# Nanobody mutations at a helix-and-loop surface of an Asp23/Gls24 protein

The binder covers a patch where two helices, a strand and a loop come together, mixing aliphatic side chains with acidic ones. This surface belongs to an Asp23/Gls24 family envelope stress response protein from Actinomycetes, and the binder is a nanobody (VHH).

Target sequence: MSSDDAELIAEAVTAVDGVAALHAGMFGEVATYLPGRRVPGIRIGPDRVDVHVSLTLDAPVRATASAIQAAVGALTDLPVDVTVEDLVPVTPASRRDLR

Starting nanobody: EVQLVESGGGLVQPGGSLRLSCAASGFIFRLNRMYWVRQAPGKGLEWVSEISQDGGTTKYPDSVKGRFTISRDNAKNTLYLQMNSLRPEDTAVYYCAKPRGRGSPIVSGYRGQGTLVTVSS

The two are predicted to dock like this:
Amino acid sequence: MSSDDAELIAEAVTAVDGVAALHAGMFGEVATYLPGRRVPGIRIGPDRVDVHVSLTLDAPVRATASAIQAAVGALTDLPVDVTVEDLVPVTPASRRDLR
Amino acid sequence: EVQLVESGGGLVQPGGSLRLSCAASGFIFRLNRMYWVRQAPGKGLEWVSEISQDGGTTKYPDSVKGRFTISRDNAKNTLYLQMNSLRPEDTAVYYCAKPRGRGSPIVSGYRGQGTLVTVSS
Repeated sequence: MSSDDAELIAEAVTAVDGVAALHAGMFGEVATYLPGRRVPGIRIGPDRVDVHVSLTLDAPVRATASAIQAAVGALTDLPVDVTVEDLVPVTPASRRDLR
Repeated sequence: EVQLVESGGGLVQPGGSLRLSCAASGFIFRLNRMYWVRQAPGKGLEWVSEISQDGGTTKYPDSVKGRFTISRDNAKNTLYLQMNSLRPEDTAVYYCAKPRGRGSPIVSGYRGQGTLVTVSS
């Protein structure tokens, strides 16, 4: 597995509106391990890609999960399973439209 | 952005051979099934070949089976089509293609600009 693959998927996921963070699961069990680092919330299996996230409280959960699947689906045609692990409060920085 | 760039087309006599290449970027090549499709003059898109992510499974319609071979080099992000025993009915623009996502029809997928293959005496 290329060290770039999980990072590319993570970039695509975190760019989706409503995604607060990647989430490694309650026990840290969902991650891709690379030399000297790991990419939490991304697991690339032989038959599918697993994506685990936290969403902001105001995110429409179904629509955001579908947007994540679409964003990752532009990178791979493997099935993409999205698990929403947590909903987190929106902070003033994460709500700004300054960008 | 998804980029697919086909090359290797040309004019060839019936019975001849050509090898097409496709350079891919903007997606994770090794995690995508890849396809060749073609469009003959005045006709719609026709599926020509499919190859699995690791190259282990290939599929062909009866019209090209035994004459065409799809292959891939995941280290170079390149897809190939070896075309042998070419016939005039193989004349078409050939496109490298990937699906938009799981379950999407390849006719609505991403494809490059194409490379023209003309099989004529």

All structures are computed, and every statement about binding rests on a prediction of the interface, not on a measurement. Residues are numbered sequentially along each chain, without an antibody numbering scheme. Each variant is made from the incumbent, the best design so far, and compared with it.

## 1. R30->N

In the binder's CDR1, R30 rests against target M1 and forms a salt bridge with target D5. With asparagine here, predicted affinity decreases. The variant cannot be placed reliably on the target, which leaves the cause open.

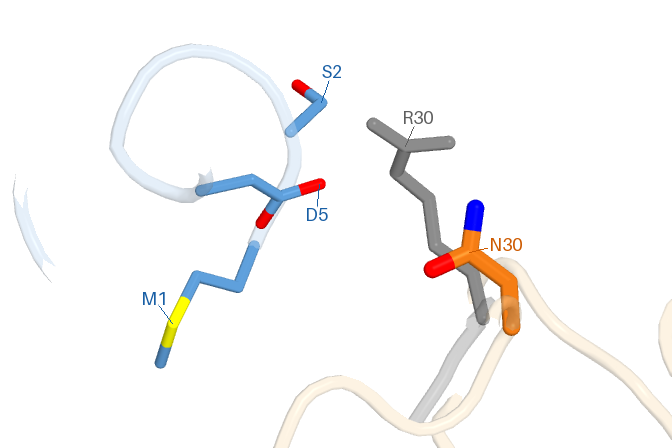
R30->N near target M1, S2 and D5, with the old side chain gray, the new one orange and target residues blue. The close-ups each come from a single predicted structure, whose polar contacts are dashed; the text goes by what most predictions agree on, which may be fewer bonds.

## 2. R30->W

Tryptophan replaces the same arginine, the partner of target M1 and D5. This variant is expected to be a weaker binder, so the starting design stays. Its binding geometry is uncertain, but a bulky ring may be hard to accommodate here.

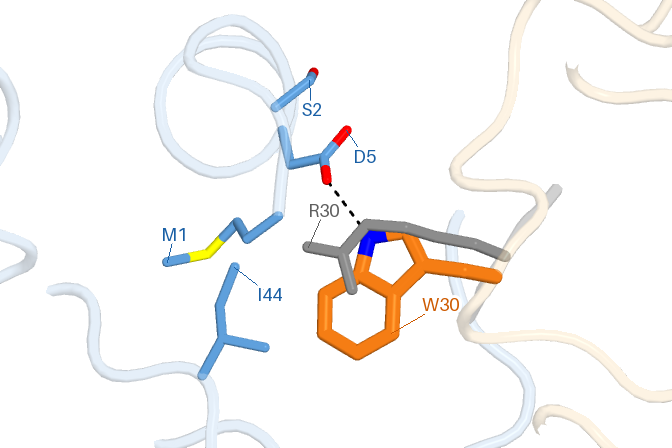
R30->W with target M1, S2, D5 and I44.

## 3. K98->Y

K98 in CDR3 only grazes target G73 and A74. Mutation to tyrosine decreases predicted affinity sharply, and no dependable model of the complex emerges. Such light contacts do not explain the loss; the lysine may instead help shape CDR3.

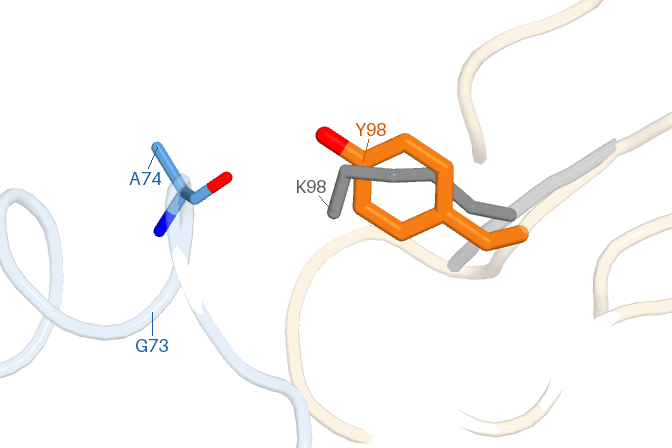
K98->Y laid onto the earlier design's pose, with target G73 and A74.

## 4. R102->S

Serine replaces R102, a CDR3 residue that lies against target P79. Predicted affinity is essentially unchanged, and the mutation is not kept. S102 merely brushes target D77, suggesting that the P79 contact contributes little in this design.

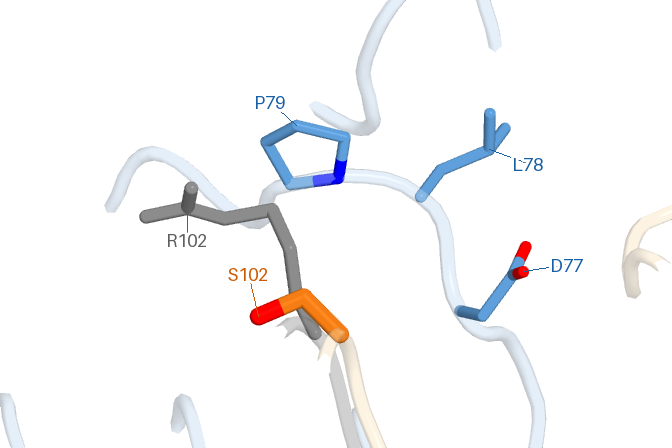
R102->S with target D77, L78 and P79.

## 5. R30->G

Glycine removes the R30 side chain that reaches target M1 and D5. Predicted affinity increases, and this variant becomes the incumbent. G30 has no persistent target contact, and binder F27 loses its packing against target L75. The salt bridge is evidently dispensable. Because asparagine and tryptophan both fare worse, the gain may come from backbone conformations that glycine adopts more easily.

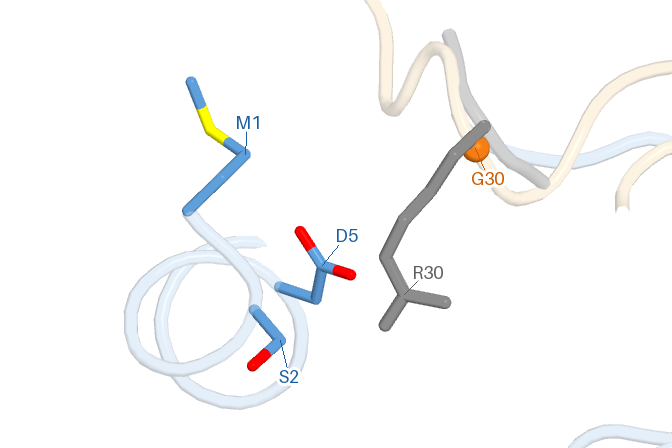
R30->G with target M1, S2 and D5.

## 6. G101->Q

G101 in CDR3, which has no consistent contact with the target, becomes glutamine. The result is expected to be a much stronger binder and takes over as incumbent. Q101 has no lasting contact either, but its neighbor R102 now also leans on target D77. The effect appears indirect: replacing a flexible glycine may steady CDR3 in a useful shape.

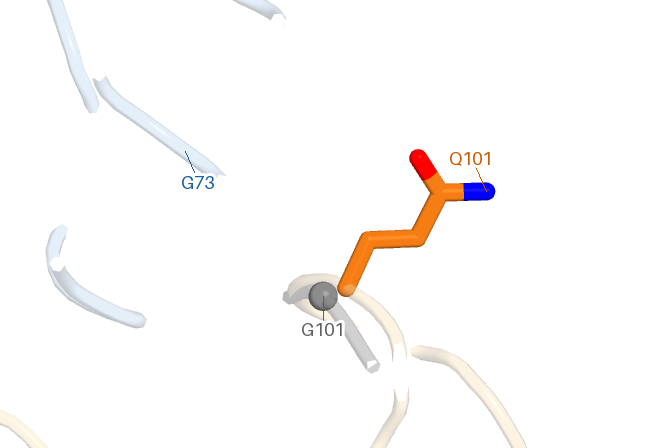
G101->Q with target G73.

## 7. R33->P

R33 in CDR1 engages target D77 through a backbone hydrogen bond, a salt bridge and packing. Proline here brings a large decrease in predicted affinity. The modelled arrangement is unreliable, but proline lacks a backbone NH, so it probably forfeits the hydrogen bond and may distort the loop.

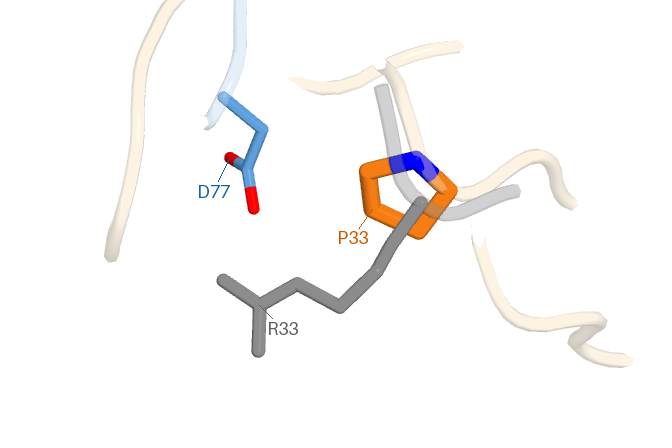
R33->P with target D77.

## 8. R33->K

Lysine offers a different positive group in place of R33, which pairs with target D77. Predicted affinity holds about level, and the incumbent stays. K33 keeps only the backbone hydrogen bond, and binder R102 no longer touches D77. The backbone therefore seems to matter more here than the salt bridge.

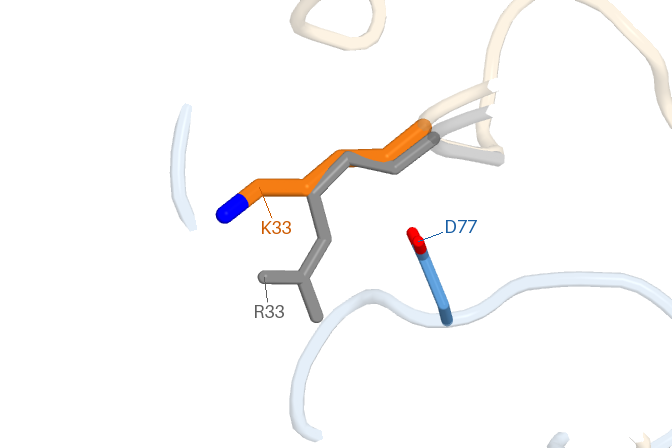
R33->K with target D77.

## 9. Q53->R

Q53 in CDR2 forms a hydrogen bond with target D77. With arginine in its place, the design is expected to be a stronger binder, and the mutation joins G30 and Q101 in the incumbent. R53 makes a salt bridge with D77 and lies against target L78. Binder L31 gains contact with target D5, while binder R33 loses its packing against D77. Arginine plausibly suits this spot because its charged tip complements the aspartate while its length lets it reach the leucine.

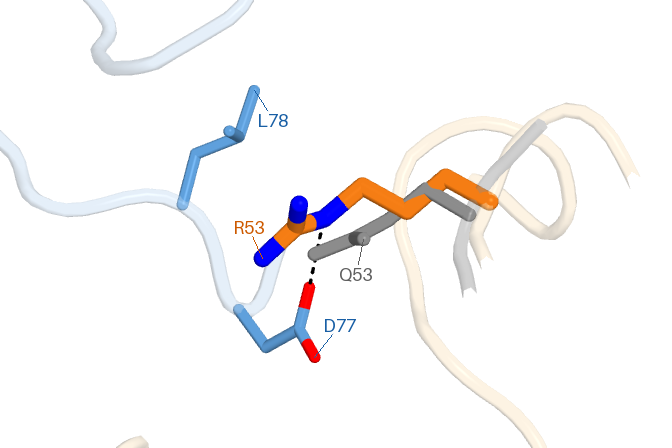
Q53->R with target D77 and L78.

## 10. R53->E

Glutamate reverses the charge of R53, which contacts target D77 and L78. Predicted affinity decreases steeply. E53 puts a negative charge close to D77, making repulsion the likely cause, and binder L31 loses touch with target D5.

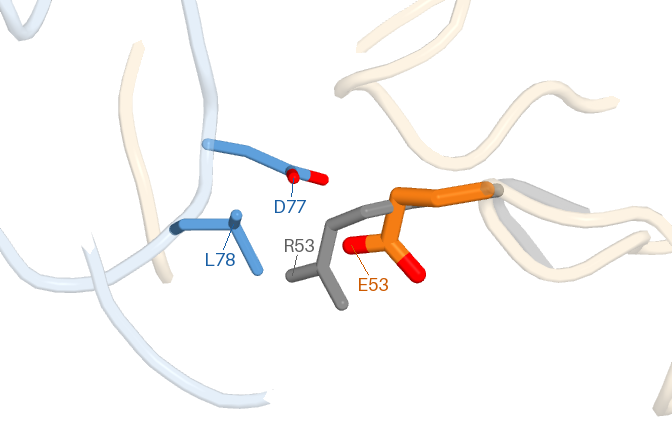
R53->E with target D77 and L78.

## 11. N32->K

N32 in CDR1 forms hydrogen bonds to the backbone of target L75 and D77 and nestles against T76 and D77. The lysine variant is expected to be a much weaker binder. Its position on the target is unresolved, but a long, charged side chain probably cannot reproduce the bonds of a short amide.

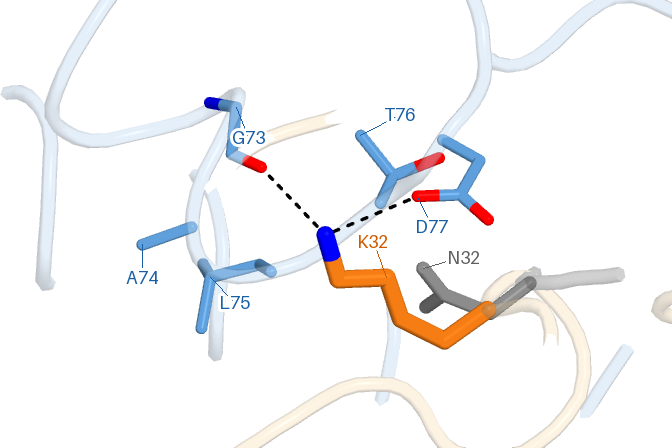
N32->K with target G73, A74, L75, T76 and D77.

## 12. N32->Q

Glutamine adds one methylene to N32, whose amide bonds to the backbone of target L75 and D77. A large decrease in predicted affinity follows. Q32 still touches D77 but makes neither hydrogen bond. The surrounding interface shifts: binder I28 loses target L8, and binder L31 trades target D5 and I44 for L78. New contacts, from binder R33 to target D77 and from binder K98 to the backbone of target A74, apparently do not compensate. The site seems to require asparagine's exact reach.

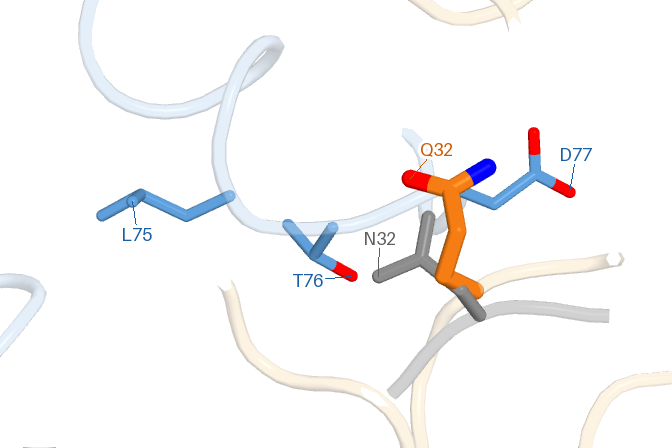
N32->Q with target L75, T76 and D77.

## 13. R102->I

In the incumbent, R102 lies against both target D77 and P79. On mutation to isoleucine, predicted affinity decreases greatly. I102 retains only P79, and binder N32 also loses its packing against D77. A branched, nonpolar side chain may fit poorly beside the aspartate. Small, polar serine is tolerated in variant 4, although the different backgrounds limit that comparison.

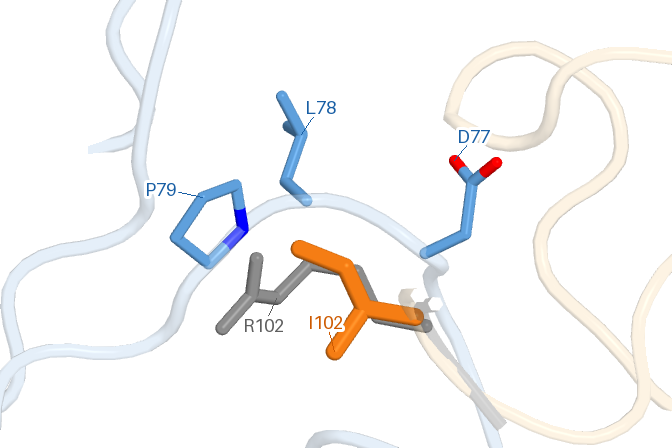
R102->I with target D77, L78 and P79.

## 14. R53->K

Lysine replaces R53, which forms a salt bridge with target D77 and touches L78. The design is expected to be a far weaker binder, and its contacts cannot be assigned with confidence. Positive charge alone appears insufficient; arginine's longer reach and flat guanidinium group may be needed.

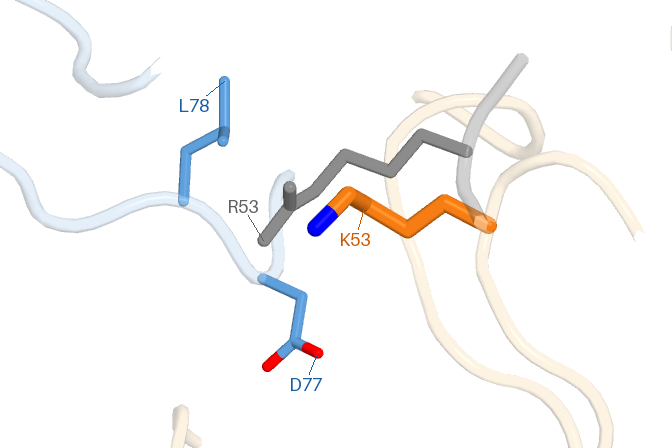
R53->K with target D77 and L78.

## 15. R33->H

R33, now holding target D77 by a backbone hydrogen bond and a salt bridge, becomes histidine. There is no appreciable change in predicted affinity, so arginine stays. H33 keeps the backbone bond and makes a side-chain hydrogen bond to D77, while binder L31 gains contact with target L78. As with lysine, the preserved backbone bond probably explains the tolerance.

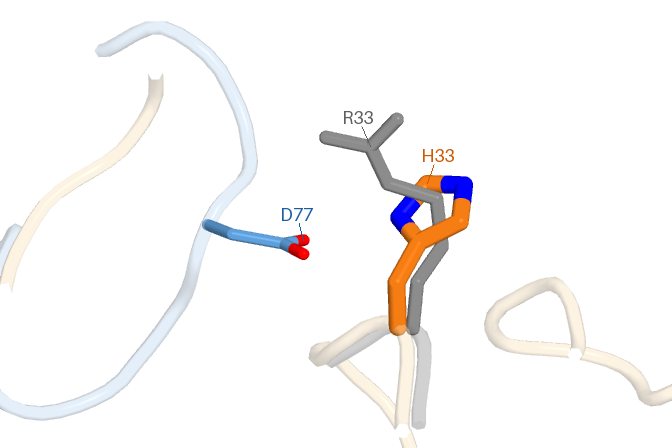
R33->H with target D77.

## 16. R53->N

Asparagine puts a neutral amide in place of R53, the partner of target D77 and L78. Predicted affinity decreases markedly. N53 only skims target P46 and L78. Binder F27 loses target L75, binder L31 exchanges target D5 for L78, and binder R33 regains packing against target D77. Unlike glutamine or arginine, asparagine is probably too short to bond with D77 from here.

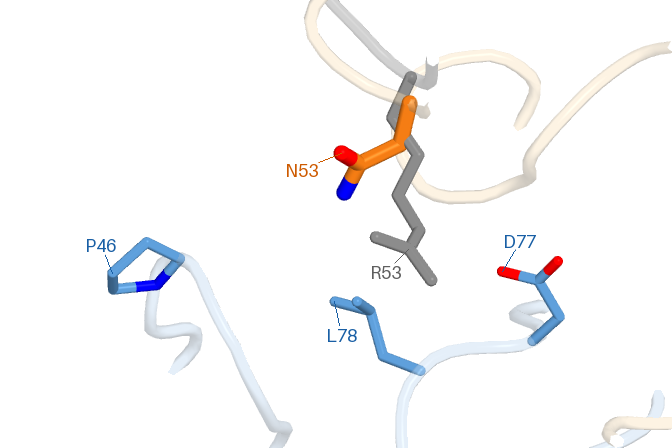
R53->N with target P46, D77 and L78.

## The final design and what the target favors

The best design is variant 9, which carries R30->G, G101->Q and Q53->R. It is expected to be a much stronger binder than the starting nanobody, and its interface is modelled with confidence.

Final nanobody: EVQLVESGGGLVQPGGSLRLSCAASGFIFGLNRMYWVRQAPGKGLEWVSEISRDGGTTKYPDSVKGRFTISRDNAKNTLYLQMNSLRPEDTAVYYCAKPRQRGSPIVSGYRGQGTLVTVSS

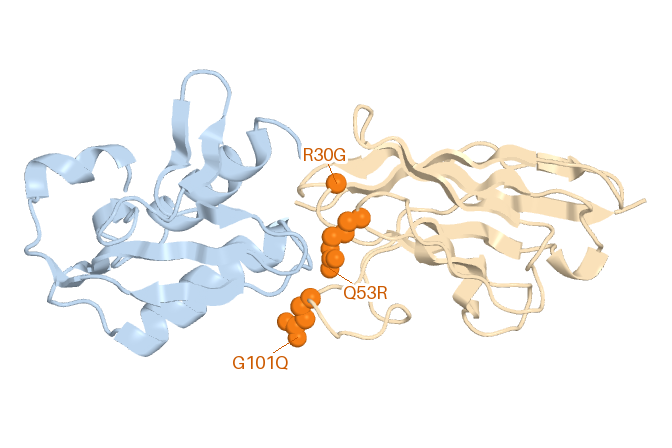
The whole final complex, with the target pale blue, the binder pale orange and side chains that differ from the start as orange spheres.

The predictions favor a binder that surrounds target D77 and bonds to the nearby backbone. CDR1 carries most of the interface. Its F27, I28 and L31 together cover target L8, I9, I44 and L75 with nonpolar side chains, although no variant tests them. Binder position 32 favors asparagine, while position 33 accepts arginine, lysine or histidine, each keeping the backbone bond to D77. Arginine is favored at 53, where it spans target D77 and L78, and is the safest choice at 102, beside target D77 and P79. Glycine at 30 and glutamine at 101 increase predicted affinity without steady target contacts, perhaps through loop shape.

The predictions argue against asparagine or tryptophan at binder position 30, lysine or glutamine at 32, proline at 33, tyrosine at 98 and isoleucine at 102. At 53, they disfavor a negative charge, a short amide and even lysine.